User: The target is cystatin Pr15a from Platymeris rhadamanthus.

Target sequence: TPKVCAGCPVEVDPNREDIKKSLAHVMAAKNSPDELVRIIKASTQVVNGIKYKVVFEVKNPSTNQVKICKTAYVSRPWEYEGYNVLEFGCKA

Starting minibinder: SARAQAMAALRLLLRNFLRSLRKGDRRAERKGRRFMRDDFTLFGLSAAEVEREFDRGMRRFRAQ

Computed backbone of the complex, before any changes:
Amino acid sequence: TPKVCAGCPVEVDPNREDIKKSLAHVMAAKNSPDELVRIIKASTQVVNGIKYKVVFEVKNPSTNQVKICKTAYVSRPWEYEGYNVLEFGCKA
Amino acid sequence: SARAQAMAALRLLLRNFLRSLRKGDRRAERKGRRFMRDDFTLFGLSAAEVEREFDRGMRRFRAQ
């Protein structure tokens, strides 16, 4: 069989429900004023927990400015609620 | 294969989880079991497969 890399990032369906739910929680935790337009790309990686990397498009409803954002966060529900956000940044 | 990748990832996550687990912490055990079952069935593993791997790991952990 082909070589398996258990700890490598794996691209996943950006429409998968866990991606939508986790990103919504992260955006709320960051007090983002932006509305999610679409999730472009997502990956998961086994660490101590599951590390998510998500590329997504947002729109500020007040200014109509559109941005592409990237975030990385870790889920470890046996140790803490929510997500440990490692990076969150947007570019117009 | 996707199944082989999912099983390898499950085993790695379980190893990492068990390294951090305190003996007797039943709440963390329950949360870890639920998380792995829910997360890895998204990759096509059955709940039974995940539970078997988790139970095997817990037996070894408790024996230490």
């Amino acid at each position: 069989t082909p070589k398996v890399c258990a700890g490598c990032p794996v691209e996943v369906d950006p429409n998968r429900e866990d991606i939508k739910k986790s990103l919504a929680h992260v955006m709320a935790a960051k007090n983002s004023p932006d509305e999610l337009v679409r999730i472009i790309k997502a990956s998961t990686q086994v660490v101590n927990g599951i590390k998510y990397k998500v590329v997504f498009e947002v729109k500020n409803p007040s200014t109509n400015q559109v941005k592409i954002c990237k975030t990385a966060y870790v889920s470890r529900p046996w140790e803490y609620e929510g997500y440990n956000v490692l990076e969150f940044g947007c570019k117009a | 294969s996707a199944r082989a990748q999912a099983m390898a990832a499950l085993r790695l996550l379980l190893r990492n989880f068990l390294r951090s687990l305190r003996k007797g912490d039943r709440r963390a055990e329950r949360k870890g079991r639920r998380f792995m079952r829910d997360d890895f069935t998204l990759f096509g593993l059955s709940a039974a497969e995940v539970e078997r791997e988790f139970d095997r790991g817990m037996r070894r952990f408790r024996a230490q």

All structures and binding outcomes here are computed, not measured.

True or false: threonine in place of the binder's Ala9, with tryptophan in place of Lys31, strengthens binding.

Reply: False; predicted binding gets much weaker. On helix 1, Thr9 rests against the target's Val46, which alanine only grazes. On helix 2, Trp31 keeps lysine's contacts with the target's Pro77 and Trp78 but loses its salt bridge to Glu81. The binder's Leu13, Phe35 and Leu42 also lose some packing. Neither mutation can be blamed alone, and both are dropped.

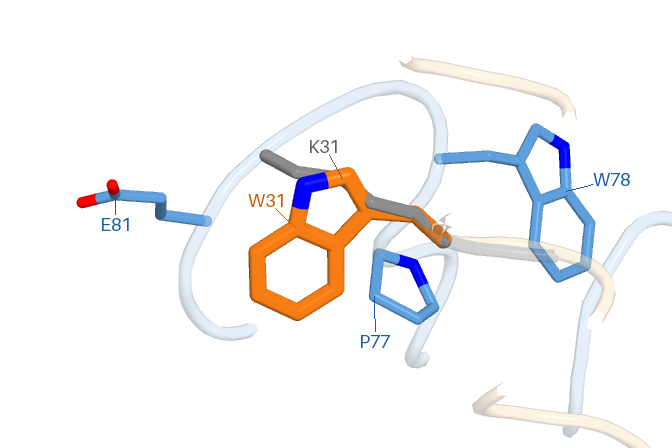
Tryptophan (orange) in place of Lys31 (gray), with the target's Pro77, Trp78 and Glu81 in blue. Dashes in these pictures mark polar contacts in a single prediction; the text goes by what most predictions agree on, which may be fewer bonds.

User: How would glutamate in place of Phe35 change the binder's engagement with the target?

Reply: It sharply weakens predicted engagement, so Phe35 stays. This helix 2 ring lies against the target's Ile50, Ser75, Pro77 and Trp78, whereas the glutamate variant cannot be placed reliably. A charge is probably costly on this largely nonpolar patch.

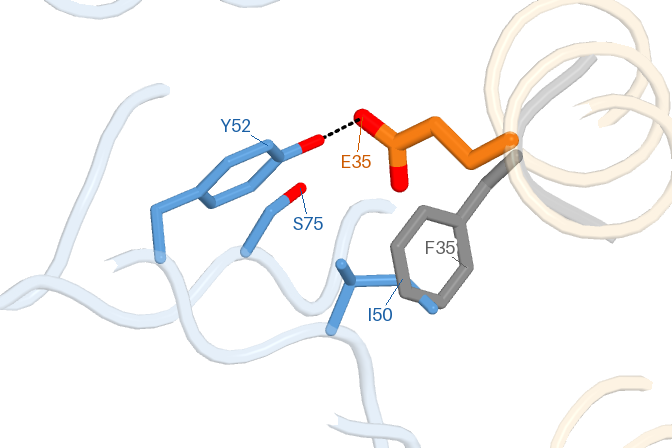
Glutamate in place of Phe35, with the old binder overlaid on the new pose, near the target's Ile50, Tyr52 and Ser75.

User: Is leucine in place of Phe61 a gain-of-affinity mutation?

Reply: No, predicted affinity is about the same. Neither side chain makes lasting contact with the target from this helix 3 position, and the parent sequence stands.

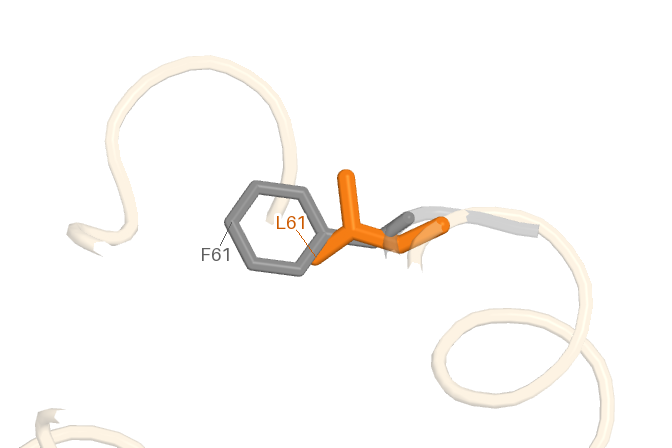
Leucine in place of Phe61, with no target residue near enough to draw.

User: Which direction does affinity move with phenylalanine in place of Leu12?

Reply: Downward, in the prediction. Leu12, on helix 1, sits against the target's Ala6 and Val46, and phenylalanine also reaches Gly7. Other contacts rearrange, and the binder's Gln5 loses its hydrogen bond to the backbone of the target's Cys5. The larger ring may disturb the surrounding fit. Leucine stays.

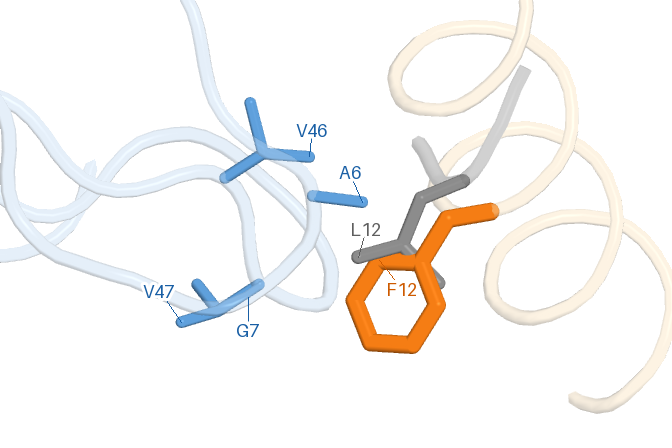
Phenylalanine in place of Leu12, beside the target's Ala6, Gly7, Val46 and Val47.

User: Say what tryptophan in place of Ala8, with alanine in place of Leu42, does to the interaction.

Reply: It greatly loosens the modelled interaction. Trp8, on helix 1, contacts the target's Ala6 just as alanine does, while Ala42, on helix 2, gives up leucine's packing against the target's Arg16 and Asp18. The binder's Gln5 hydrogen bond also goes. Added bulk, lost packing or both could be responsible, and neither mutation is kept.

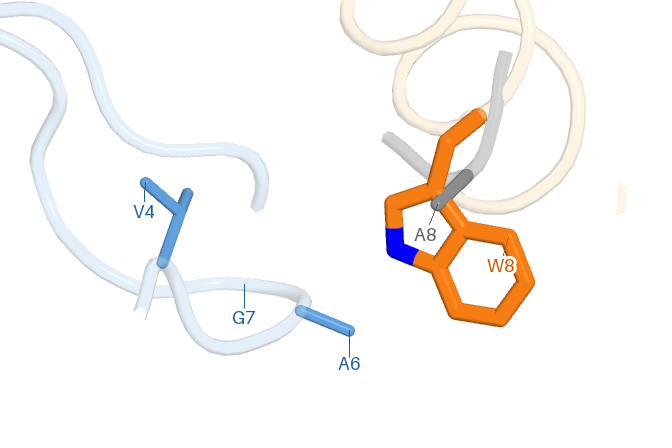
Tryptophan in place of Ala8, near the target's Val4, Ala6 and Gly7.

User: True or false: phenylalanine in place of Leu12, with tyrosine in place of Gly32, strengthens binding.

Reply: False; computed binding is far weaker. Tyr32, on helix 2, presses on the target's Trp78, which glycine only brushes. The binder shifts, and position 12 loses its hold on the target's Ala6 and Val46. Phe12 alone does less harm, suggesting that tyrosine adds to the damage. Both are discarded.

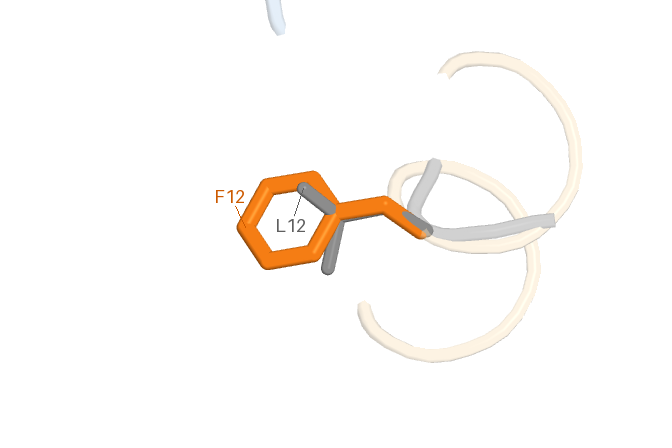
Phenylalanine in place of Leu12, with the old binder overlaid on the new pose and no target residue near enough to draw.

User: How would tryptophan in place of Gly32 change engagement?

Reply: It severely weakens predicted engagement, leaving no dependable binding arrangement. Together with the tyrosine step, this suggests there is too little room for a large ring beside the target's Trp78. Glycine stays.

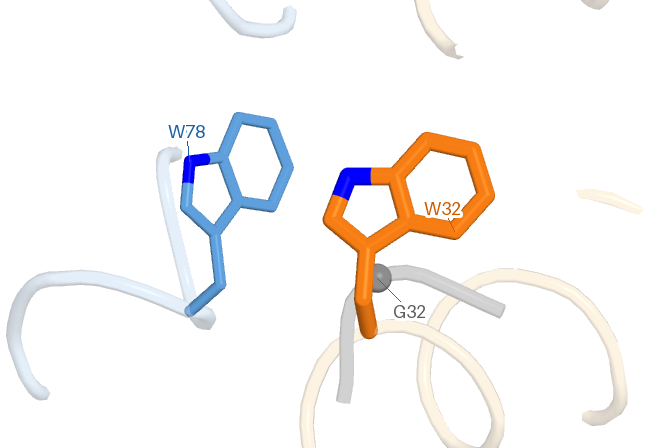
Tryptophan in place of Gly32, with the target's Trp78.

User: Is glutamate in place of Phe43 a gain-of-affinity mutation?

Reply: Yes, predicted affinity improves. Phe43, on helix 2, leans on the target's Val12 and Arg16, while glutamate forms a salt bridge with Arg16. Pairing with the arginine's positive charge seems to be worth more than covering it with a ring. Glu43 joins the parent sequence.

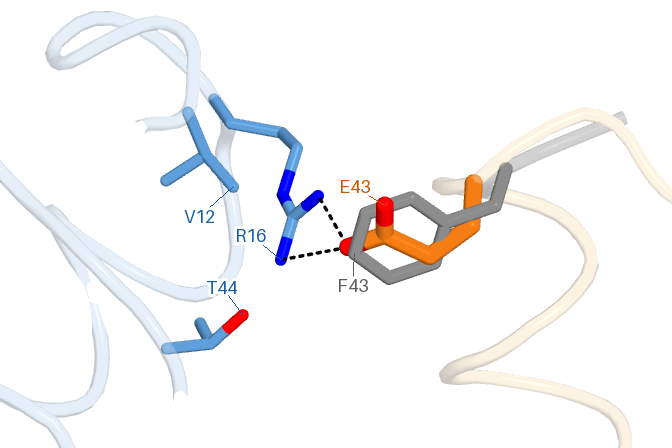
Glutamate in place of Phe43, near the target's Val12, Arg16 and Thr44.

User: Which direction does affinity move with histidine in place of Phe35?

Reply: Nowhere much; computed affinity stays put. Histidine keeps the target's Pro77 and Trp78 but lets go of Ile50 and Ser75. Unlike glutamate, it offers a flat, mostly uncharged ring, which may be enough here. The parent sequence keeps Phe35 at this step.

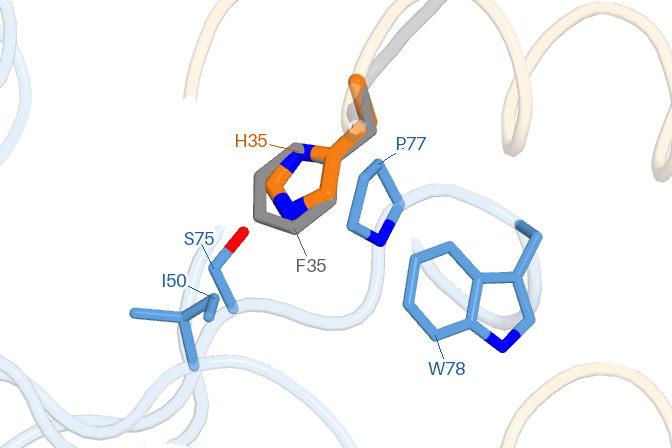
Histidine in place of Phe35, with the target's Ile50, Ser75, Pro77 and Trp78.

User: Say what isoleucine in place of Leu21 does to the interaction.

Reply: Nothing notable; the predicted interaction holds. This loop leucine has no stable target contact, and isoleucine only skims the target's Trp78. The binder's Ser20 gains a hydrogen bond to that tryptophan while its Gln5 loses one, so the changes may offset each other. Leucine stays.

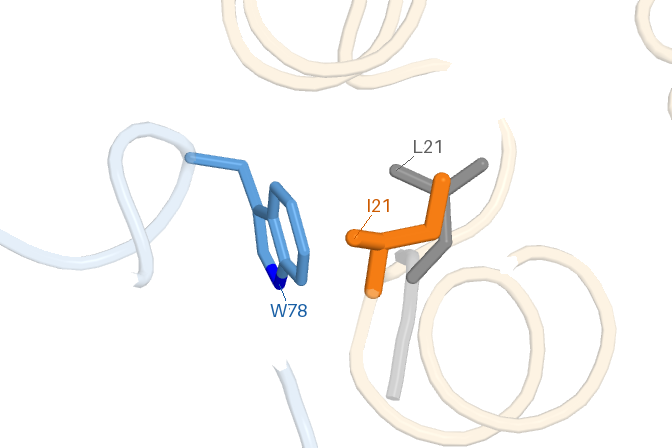
Isoleucine in place of Leu21, near the target's Trp78.

User: True or false: leucine in place of Gln5 strengthens binding.

Reply: False; predicted binding is essentially unchanged. On helix 1, glutamine bonds to the target's Cys5 backbone and rests on Val10, while leucine makes only glancing contacts nearby. That hydrogen bond thus appears dispensable, and its loss alone is unlikely to explain the earlier setbacks. Gln5 is retained.

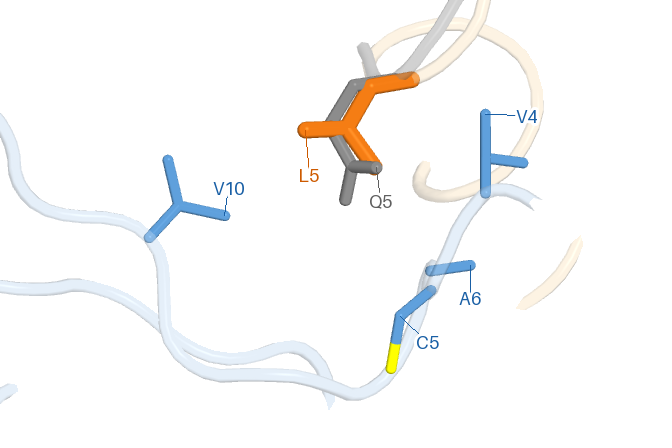
Leucine in place of Gln5, with the target's Val4, Cys5, Ala6 and Val10.

User: How would valine in place of Ala28 change engagement?

Reply: It weakens modelled engagement. From helix 2, valine bears on the target's Trp78, which alanine scarcely reaches. The binder's Phe40 and Thr41 gain contacts while its Gln5, Lys31 and Phe35 lose some. As at position 32, extra bulk may push the helix out of place. Alanine stays.

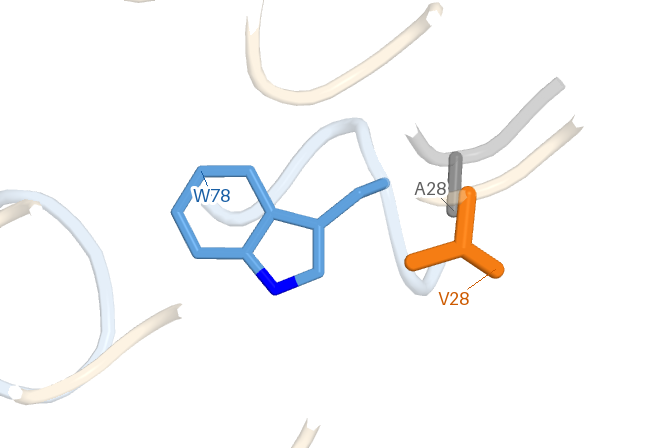
Valine in place of Ala28, beside the target's Trp78.

User: Is asparagine in place of Asp39 a gain-of-affinity mutation?

Reply: Yes, predicted affinity improves slightly. Asp39, on helix 2, puts a negative charge near the target's Asp18. Neutral asparagine instead meets the target's Ile50 and hydrogen bonds to Tyr52. Relief of repulsion and the new contacts may both help. Asn39 enters the parent sequence.

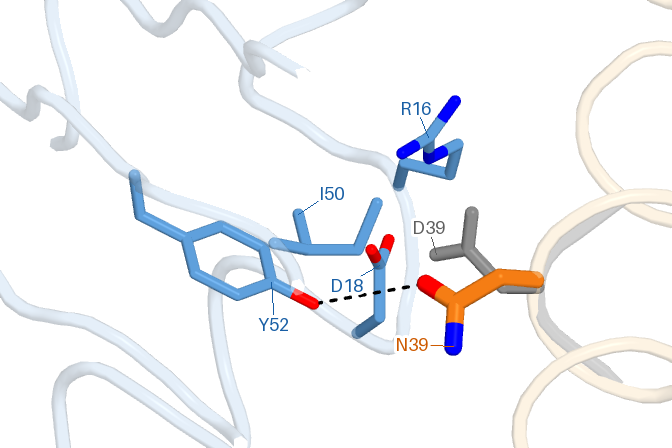
Asparagine in place of Asp39, with the target's Arg16, Asp18, Ile50 and Tyr52.

User: Which direction does affinity move with glutamate in place of Lys31?

Reply: It is expected to stay about level. Glutamate still touches the target's Trp78 but loses Pro77 and the salt bridge to Glu81. Since even charge reversal is tolerated, that bridge probably contributes little. Lys31 remains.

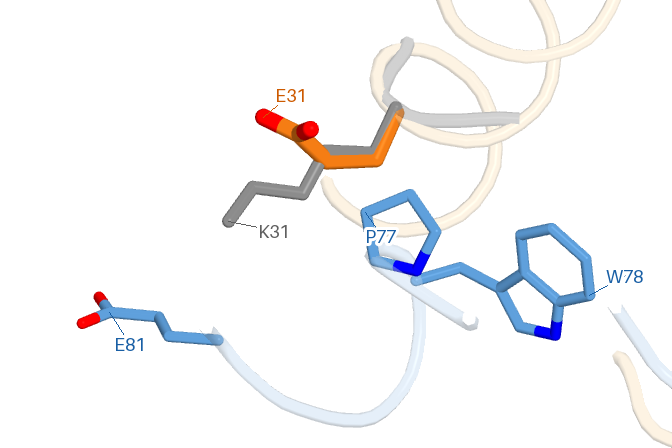
Glutamate in place of Lys31, near the target's Pro77, Trp78 and Glu81.

User: Say what histidine in place of Phe35, with tyrosine in place of Asn39, does to the interaction.

Reply: It tightens the predicted interaction slightly. His35 holds the target's Pro77 and Trp78 but releases Gly49, Ile50 and Ser75. Tyr39 stays against the target's Ile50 and trades the bond to Tyr52 for packing and a hydrogen bond with Thr44. Histidine alone is neutral in an earlier parent sequence, which points to tyrosine, though tyrosine is not tried separately. Both are kept.

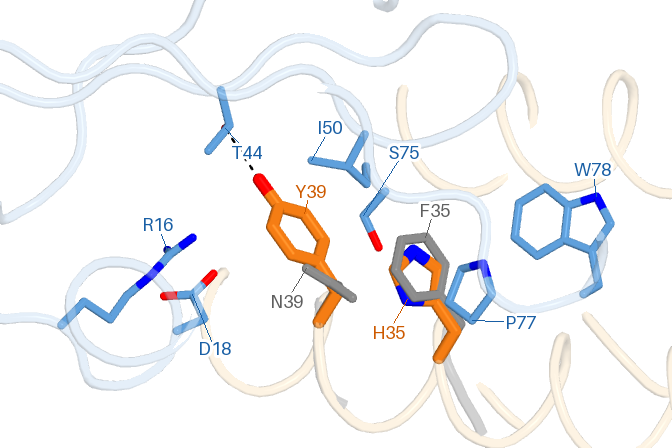
Histidine in place of Phe35 and tyrosine in place of Asn39, with target residues including Thr44, Ile50, Pro77 and Trp78.

User: Which design is best overall?

Reply: The one carrying His35, Tyr39 and Glu43. It is predicted to bind far better than the starting design, with a confidently modelled interface.

Final sequence: SARAQAMAALRLLLRNFLRSLRKGDRRAERKGRRHMRDYFTLEGLSAAEVEREFDRGMRRFRAQ

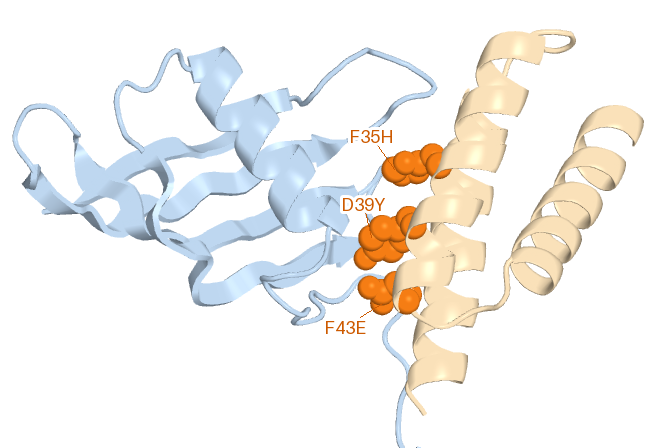
The final complex, with the target pale blue, the binder pale orange and side chains that differ from the start as orange spheres.

User: What does this target want from a binder?

Reply: The predictions favor a mostly nonpolar face on helices 1 and 2, with well-matched polar groups. The binder's Ala8, Leu12 and Leu13 together cover the target's Ala6, Val46, Gly49 and Ile50, and its Asn16 bonds to the target's Val47 backbone. The binder's Phe17, Lys31 and residue 35 gather around the target's Trp78.

Along the binder, the favored choices are leucine over phenylalanine at 12, a phenylalanine or histidine ring at 35, an uncharged hydrogen-bonding side chain at 39, and glutamate at 43 to pair with the target's Arg16. Positions 5, 21, 31 and 61 tolerate the single mutations tried. The predictions argue against negative charge at 35 or 39, and against added bulk at 28 or 32, where small residues appear to leave room for the target's Trp78.